# Recognizing a Mixed Hydrophobic and Charged Surface on GreA

A surface that mixes hydrocarbon with charge sets a binder two tasks: to cover the nonpolar side chains, and to leave the charged groups beside them either solvated or suitably paired. This site on the transcription elongation factor GreA from Bacillota is such a surface, with phenylalanine, valine, leucine and isoleucine lying among glutamates and lysines on two helices. All structures and outcomes described here are computational predictions, and none comes from an assay.

Target sequence: MARVMLSPTTFENLVKHLIEVEEGKGKLIEQYFPKPSKERNEFEKLIEGYIKQIEQLIKNVNKSQSAGDKVPFVTIGSEVEVEDLSEQDPKIFKYRIVSPFHDSVKEGTVSYLSPVGKALLLKKVGDEVEVKAPGGVFRYRIRSIRLPDEA

Starting minibinder, 63 residues: SETQRLLRELKKYGAQEDFDRIFDLYMLFRKADDAGDEDGLRDVIRQQSEFLAEIMARRAAAQ

A model of the two together, with the target as the first chain:
């Protein structure tokens, strides 16, 4: 397996994050998806797939302070810069991926259950994604992914 | 959970290699839980308690 360079701080934050997500998923399911439903099944598959990807990432880390706060794919808590490929004049948008149950009103925050968040989650720098949202169909290219130290 | 207790103490008193060990214990717990391995779960919980005791001993030594 290929090794990934993460700073020691990012590694520690990802270990904490993994455990918090895994231990917290049951309570989120009970609170927000209490009945059997298509949405519940989709959430369960999404979150378990995400947990497994973070587990594989952590297994394959070489720690290096030079890596800064970069991560190899979009995680919950990531800051993601995307290039909007739908426009003649490309624009860069910055998104922060958050829990859908987070009470945030900050610009650029998107839930990982939203159309934009679902499309970006687990994607890598250079990936192109198509997002079908109420405002239309958008195409983005991921330009950078960072996990801020406080995440 | 024992894992959350470990995380709290590691944030205060842990070294970098302690996070490798908490991740290893996490994976053992996941494997035992997925397999319904009661003896494995009991063993992981014992290891978590021993690790927490080691961290607390370091805390006491450091004051």
């Amino acid at each position: 397996m290929a090794r990934v360079m993460l700073s020691p701080t990012t590694f520690e934050n990802l270990v904490k994050h993994l455990i918090e997500v895994e231990e917290g998923k049951g309570k989120l399911i009970e609170q927000y998806f209490p009945k059997p439903s298509k949405e519940r099944n989709e959430f369960e598959k999404l979150i378990e797939g995400y947990i497994k990807q973070i587990e594989q990432l952590i297994k394959n880390v070489n720690k290096s302070q030079s890596a800064g706060d970069k991560v190899p794919f979009v995680t919950i808590g990531s800051e993601v810069e995307v290039e909007d490929l739908s426009e003649q004049d490309p624009k860069i948008f910055k998104y922060r991926i958050v829990s859908p149950f987070h009470d945030s009103v900050k610009e650029g925050t998107v839930s990982y259950l939203s159309p934009v968040g679902k499309a970006l989650l687990l994607k890598k720098v250079g990936d192109e994604v198509e997002v079908k949202a109420p405002g239309g169909v958008f195409r983005y290219r991921i330009r950078s992914i960072r996990l801020p130290d406080e995440a | 959970s024992e894992t959350q207790r470990l995380l709290r103490e590691l944030k205060k008193y842990g070294a970098q290699e302690d996070f490798d060990r908490i991740f290893d214990l996490y994976m053992l717990f996941r494997k035992a839980d997925d397999a319904g391995d009661e003896d494995g779960l009991r063993d992981v919980i014992r290891q978590q308690s021993e690790f927490l005791a080691e961290i607390m001993a370091r805390r006491a030594a450091a004051q």

The binder initially lays Phe19, Ile22, Phe23 and Tyr26 of its second helix across target Phe11, Val15, Leu18, Ile19 and Ile58. On either side, binder Asp20 pairs with target Lys63, and binder Arg30 with target Glu48 and Glu55. The binder's first helix runs beside target Lys16, Ile19 and Glu23. Each trial mutates the template, meaning the best binder so far, and is judged against it.

## The edges of the interface

Trial 1 changes glutamate 2 to isoleucine and is predicted to be beneficial. Neither side chain, at the start of the first helix, keeps a lasting contact with GreA. A close approach between the positive charges of binder Lys11 and target Lys16 disappears, which may help, but no direct contact explains the gain. Ile2 joins the template.

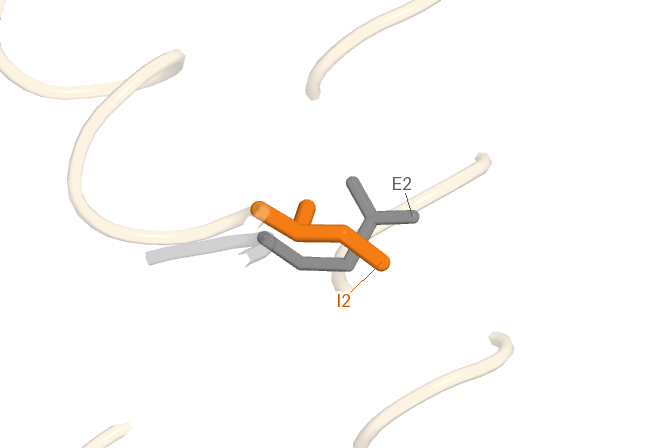
Glutamate 2 to isoleucine, with the old side chain gray and the new one orange; target residues, blue in close-ups, are too distant to appear here. Throughout, dashed lines are the polar contacts of just the one model drawn; the text counts only contacts that most of the models share.

Trial 2 combines glutamine 16 to arginine with arginine 30 to threonine, and underperforms in silico. Early in the second helix, Arg16 retains contact with target Pro8 and adds a salt bridge to target Glu12. Thr30, however, gives up arginine's bridges to target Glu48 and Glu55 and its contact with Glu22. That loss plausibly outweighs the new ion pair, and both mutations are discarded.

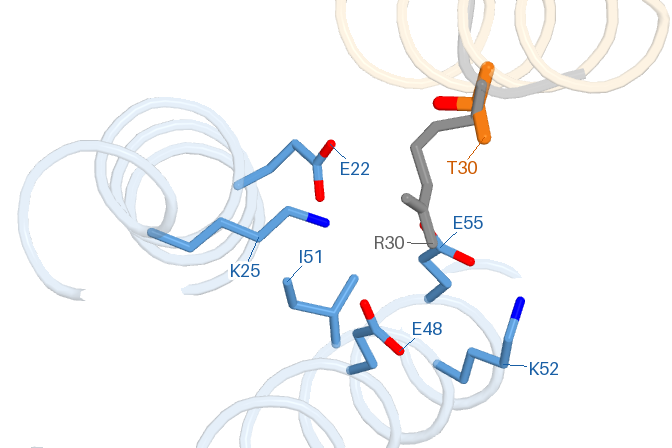
Arginine 30 to threonine, near target Glu22, Lys25, Glu48 and Glu55.

## The hydrophobic patch and its border

In trial 3, leucine 7 to isoleucine and phenylalanine 23 to asparagine give much lower predicted affinity. In the template, Leu7 rests against target Lys16 and Ile19, while Phe23 spans both target helices through Val15, Leu18, Glu55, Ile58 and Lys59. The variant cannot be placed reliably on GreA, so its contacts are unknown and neither mutation can be singled out.

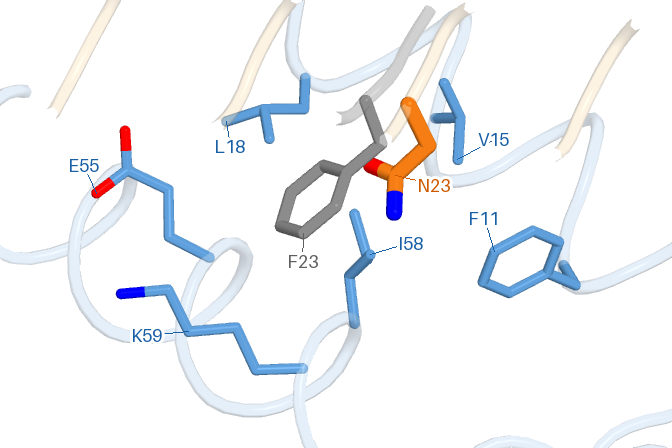
Phenylalanine 23 to asparagine, shown with target Val15, Leu18, Glu55 and Ile58.

Trial 4 pairs glutamine 16 to tryptophan with phenylalanine 23 to leucine, and is predicted to be strongly deleterious. Trp16 spreads over target Pro8, Phe11, Glu12 and Lys63. Leu23 reaches target Phe11 but leaves Leu18, Glu55 and Lys59. Binder Phe19 and Asp20 both lose target Phe11, and Phe19 also loses target Val15, suggesting that the new contacts come at the expense of existing packing.

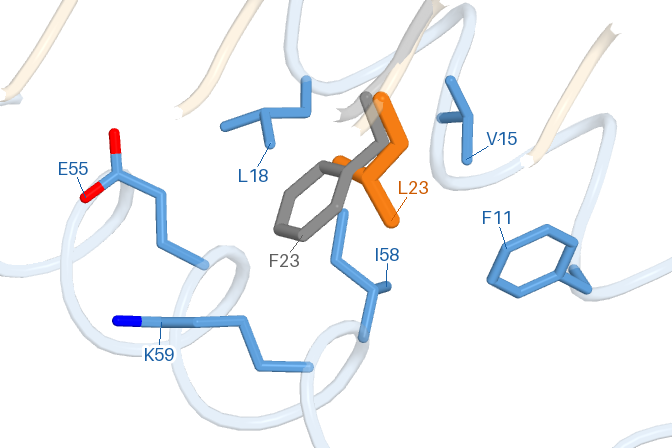
Phenylalanine 23 to leucine, amid target Phe11, Val15, Leu18 and Ile58.

Trial 5, lysine 11 to glutamine with methionine 27 to histidine, underperforms by a wide margin in silico. Gln11 only grazes target Lys16, where the original lysine has no persistent partner. His27 brushes target Lys59 and forfeits methionine's contact with target Glu55, while binder Phe19 parts from target Lys16. A flexible methionine may fit this border better than a polar ring, though its effect is not isolated.

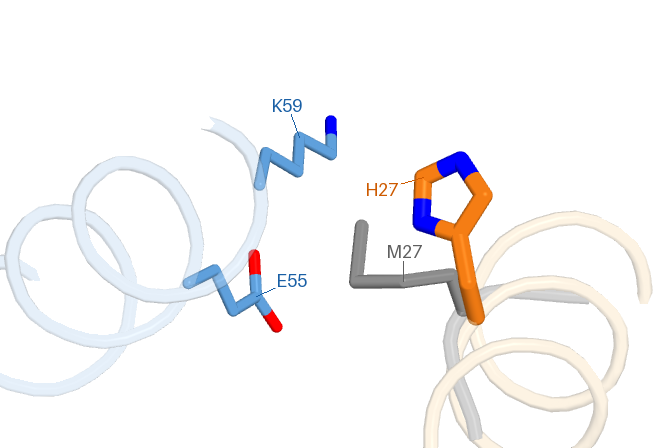
Methionine 27 to histidine, beside target Glu55 and Lys59.

Trial 6 changes glutamine 4 to histidine and phenylalanine 23 to isoleucine, and predicted affinity is far lower. On the first helix, His4 preserves the hydrogen bond to target Glu23 and also meets Glu20. Ile23 reaches only target Phe11 and Val15, no longer spanning the two helices, and binder Lys11 again approaches target Lys16. Reduced coverage and charge repulsion could both contribute.

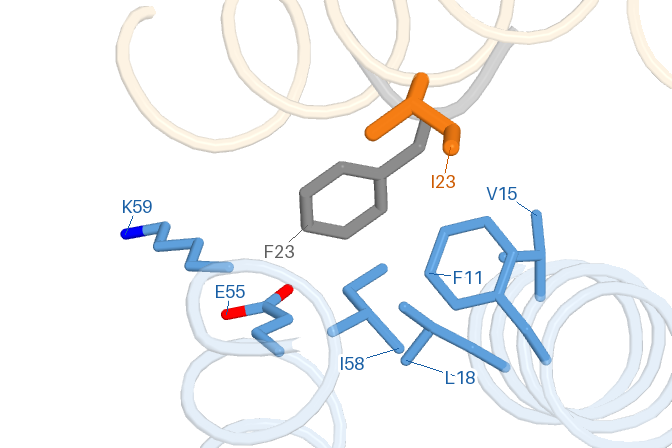
Phenylalanine 23 to isoleucine, with target Phe11, Val15, Leu18 and Ile58.

Trial 7, isoleucine 22 to leucine, is predicted to be neutral. Leu22 keeps the contact with target Ile19 and adds Val15, while binder Phe19 loses target Lys16. The two nonpolar isomers appear to serve about equally well on this side of the second helix, and the template retains Ile22.

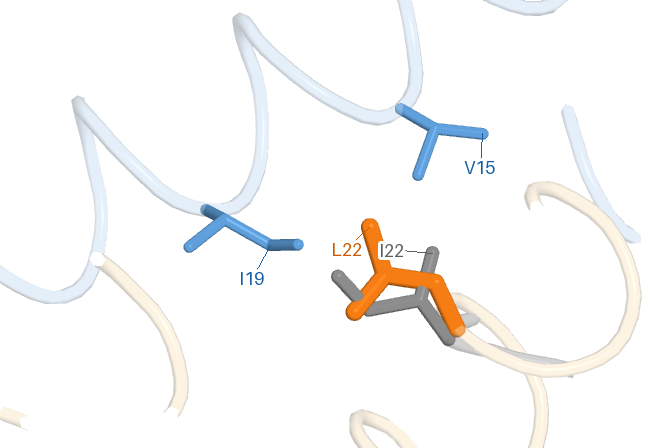
Isoleucine 22 to leucine, next to target Val15 and Ile19.

## Where the patch meets the glutamates

Trial 8 changes tyrosine 26 to lysine and is predicted to be strongly deleterious. Tyrosine lies against target Leu18, Ile19, Glu22 and Glu55 and hydrogen-bonds to Glu55. Lysine keeps the nonpolar partners and forms a salt bridge with target Glu22, but abandons Glu55; binder Arg30 also loses its bridge to target Glu48. Complementary charge seems a poor substitute for the ring and its hydroxyl.

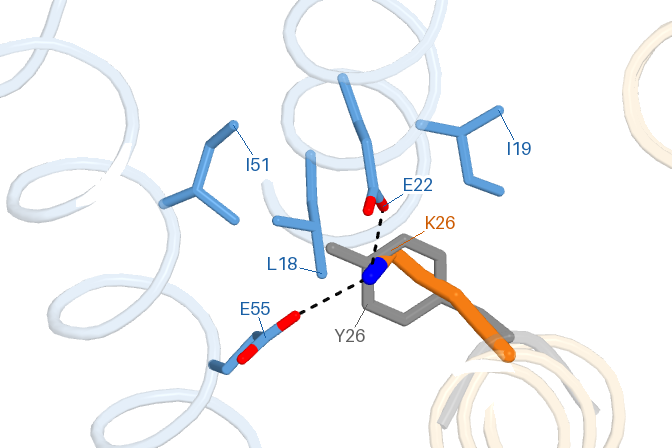
Tyrosine 26 to lysine, among target Leu18, Ile19, Glu22 and Glu55.

In trial 9, tyrosine 26 to leucine gives much lower predicted affinity. Of tyrosine's target partners, leucine retains only Ile19, and its side chain cannot form a hydrogen bond. Binder Arg30 also comes near the like charge of target Lys52. Hydrophobicity alone is apparently insufficient at position 26.

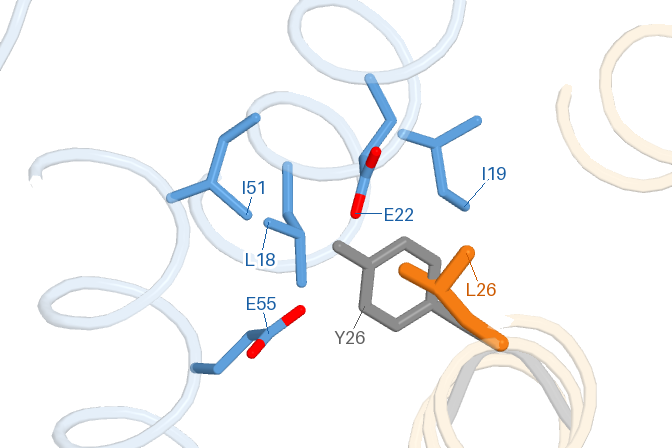
Tyrosine 26 to leucine, with target Leu18, Ile19, Glu22 and Glu55.

Trial 10, arginine 30 to methionine, underperforms in silico. Methionine still leans on target Glu22 and avoids the repulsion from target Lys25, but cannot form salt bridges with target Glu48 and Glu55. In this template, the positive charge seems to bring more than it costs, which agrees with trial 2.

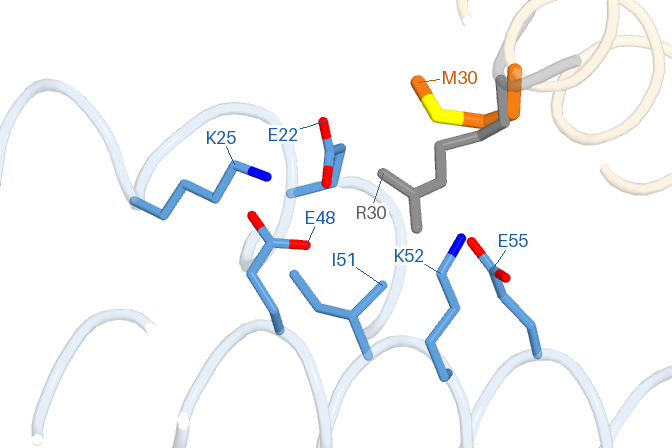
Arginine 30 to methionine, facing target Glu22, Lys25, Glu48 and Glu55.

Trial 11 mutates tyrosine 26 to isoleucine, and predicted affinity falls sharply. Like leucine, isoleucine reaches only target Ile19. Contacts also lapse elsewhere, including those of binder Phe23 with target Val15 and binder Ser1 with target Glu23. Together, the substitutions at position 26 suggest that tyrosine's breadth and its reach to target Glu55 are hard to replace.

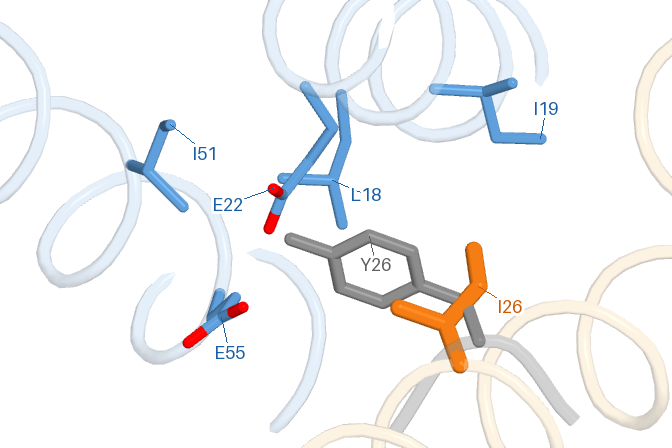
Tyrosine 26 to isoleucine, near target Leu18, Ile19, Glu22 and Glu55.

## Along the target's first helix

Trial 12 combines lysine 11 to isoleucine with phenylalanine 19 to methionine, and outperforms the template in silico. Unlike the unengaged lysine, Ile11 settles against target Lys16, Ile19 and Glu20, plausibly using the hydrocarbon stems of the charged residues as nonpolar surface. Met19 keeps phenylalanine's target partners: Phe11, Glu12, Val15 and Lys16.

Nearby, binder Gln16 gains hydrogen bonds to target Thr9 and Glu12, and binder Gln4 shifts its hydrogen bond from target Glu23 to Glu22. Binder Ser1 and Thr3 release target Glu23 and Ile19, respectively. The gain cannot be assigned to either mutation alone, and both enter the template.

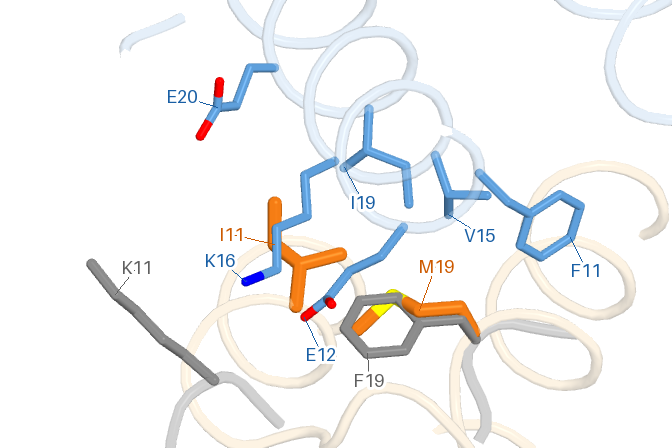
Lysine 11 to isoleucine and phenylalanine 19 to methionine, along target Phe11, Glu12, Val15, Lys16, Ile19 and Glu20.

Trial 13, phenylalanine 29 to tyrosine, leaves predicted affinity essentially unchanged. This second-helix ring stays against target Glu22 and now hydrogen-bonds to it, while binder Arg30 gains a salt bridge to the same glutamate. These polar interactions may only repay the cost of displacing water. Phe29 stays.

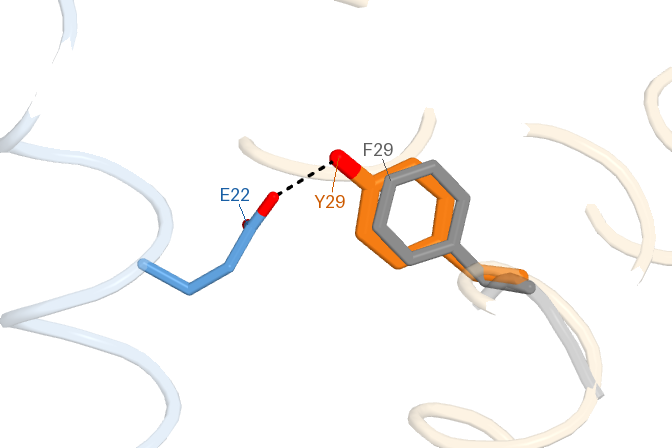
Phenylalanine 29 to tyrosine, beside target Glu22.

## Across the two target helices

Trial 14 pairs glutamine 16 to methionine with phenylalanine 23 to serine, and is predicted to be neutral. Met16 lies along target Pro8, Thr9 and Glu12 without glutamine's hydrogen bonds. Ser23 contacts only target Val15, while binder Met27 gains target Ile58, perhaps compensating in part. The contacts do not fully explain this tolerance, but a ring at position 23 is evidently dispensable in this modelled setting. Neither mutation is kept.

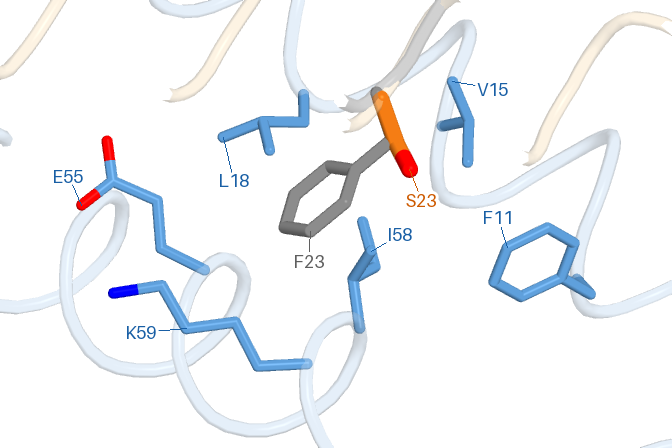
Phenylalanine 23 to serine, with target Val15, Leu18, Glu55 and Ile58.

Trial 15, phenylalanine 23 to methionine with tyrosine 26 to asparagine, greatly underperforms in silico. It removes both rings that link target Leu18 to Glu55, and no dependable bound arrangement emerges. Losing Tyr26 could be enough, judging from the single mutations there, although a contribution from Met23 cannot be excluded.

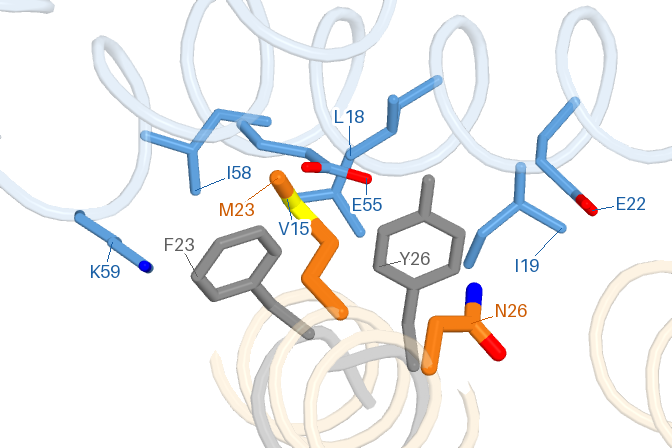
Phenylalanine 23 to methionine and tyrosine 26 to asparagine, superimposed on the template's pose near target Val15, Leu18, Ile19 and Glu55.

Trial 16 changes arginine 30 to alanine, and predicted affinity is about the same. Alanine only skims target Glu55, giving up the salt bridges to Glu48 and Glu55 along with the repulsion from target Lys25. The contrast with trial 10 may reflect the changed template or the smaller side chain; the contacts do not settle which. Arg30 remains.

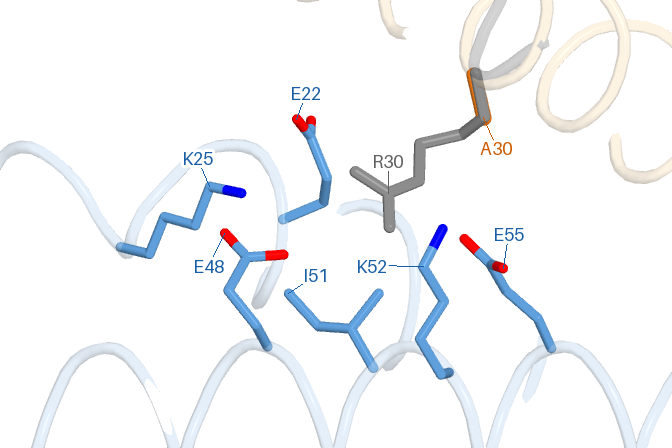
Arginine 30 to alanine, opposite target Lys25, Glu48 and Glu55.

In trial 17, isoleucine 11 to glutamate with arginine 30 to glutamate is predicted to be strongly deleterious. Glu11 loses target Ile19 and Glu20 and keeps only a marginal contact with Lys16. Glu30 trades arginine's salt bridges for a negative charge close to target Glu22 and Glu55. Since alanine is tolerated at position 30, repulsion there, lost packing at position 11, or both are likelier causes than the missing bridges.

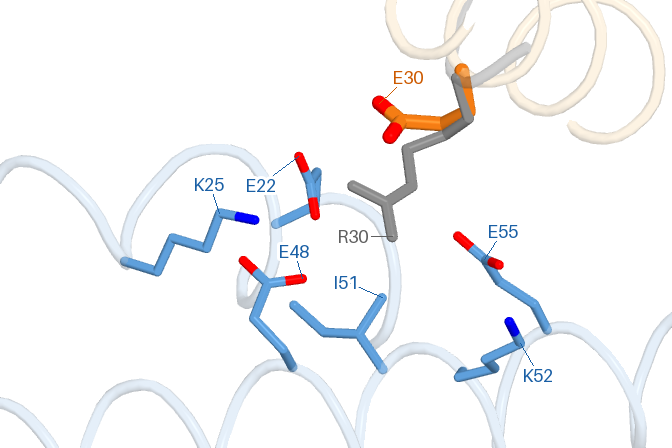
Arginine 30 to glutamate, among target Glu22, Lys25, Glu48 and Glu55.

## Around target Ile19

Trial 18, isoleucine 22 to valine, performs on a par with the template in silico. Both side chains make only glancing contact with target Val15 and Ile19, so removing one carbon probably uncovers little surface. The template keeps isoleucine.

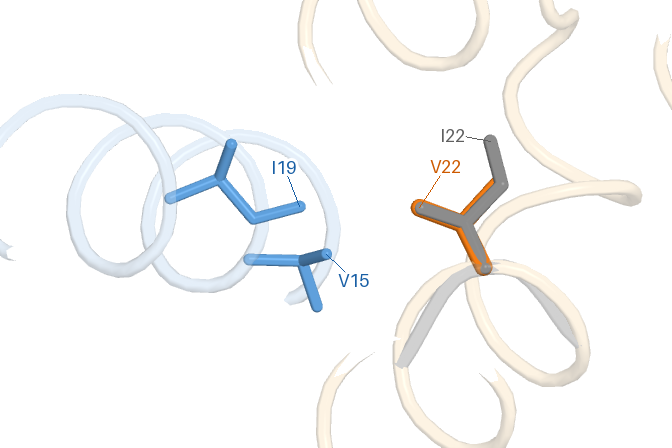
Isoleucine 22 to valine, near target Val15 and Ile19.

Trial 19 changes leucine 7 to methionine and is predicted to be neutral. Either residue extends from the binder's first helix to rest on target Ile19, apparently offering similar nonpolar cover. Leu7 is retained.

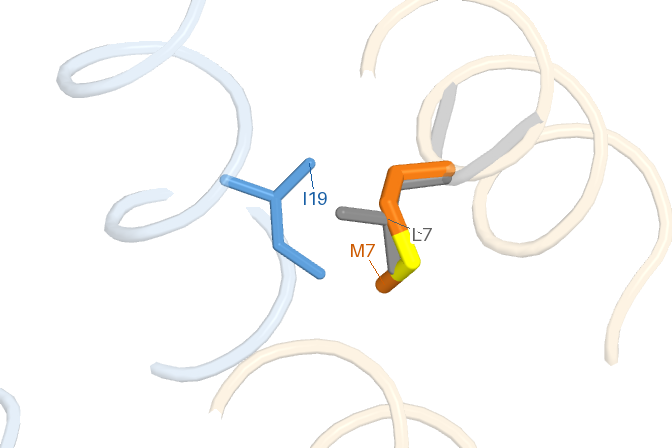
Leucine 7 to methionine, beside target Ile19.

## The assembled interface

The best design is the template established in trial 12, carrying glutamate 2 to isoleucine, lysine 11 to isoleucine and phenylalanine 19 to methionine. It far outperforms the starting binder in silico, and its interface is modelled with confidence.

Final sequence: SITQRLLRELIKYGAQEDMDRIFDLYMLFRKADDAGDEDGLRDVIRQQSEFLAEIMARRAAAQ

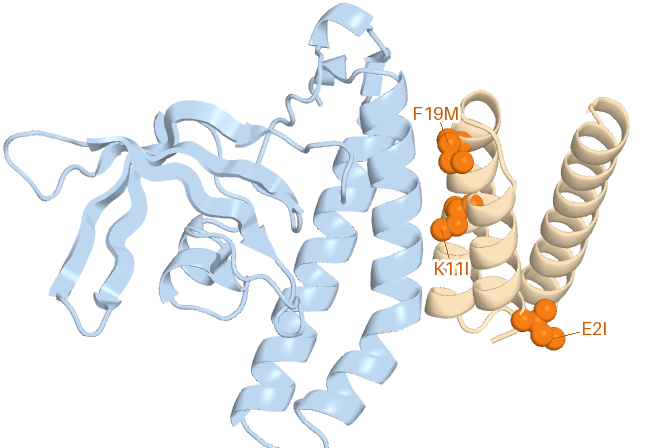
The whole final complex, with the target pale blue, the binder pale orange and the side chains that differ from the start as orange spheres.

The predictions most clearly favor tyrosine at binder position 26, where it covers target Leu18 and Ile19 while hydrogen-bonding to Glu55. They also favor binder Ile11 and Met19 as a pair along the target's first helix, and binder Ile2 for reasons that remain unclear. Binder positions 7 and 22 accept the similar nonpolar side chains tried singly, and position 29 accepts phenylalanine or tyrosine.

Phenylalanine is the safest choice at binder position 23, where it spans the target helices, although it is never mutated alone and serine is tolerated alongside Met16 in the later template. Around this center, the favored design keeps Gln4 and Gln16 for hydrogen bonds, Asp20 for pairing with target Lys63, and Met27 against target Glu55 and Lys59. Arginine suits binder position 30, though alanine matches it in the final background.

The predictions argue against aliphatic or lysine replacements of Tyr26, glutamates placed together at binder positions 11 and 30, and Gln11 combined with His27. Overall, they favor broad nonpolar coverage with compatible polar groups at its border, and an extra hydrogen bond or salt bridge does not by itself ensure higher predicted affinity.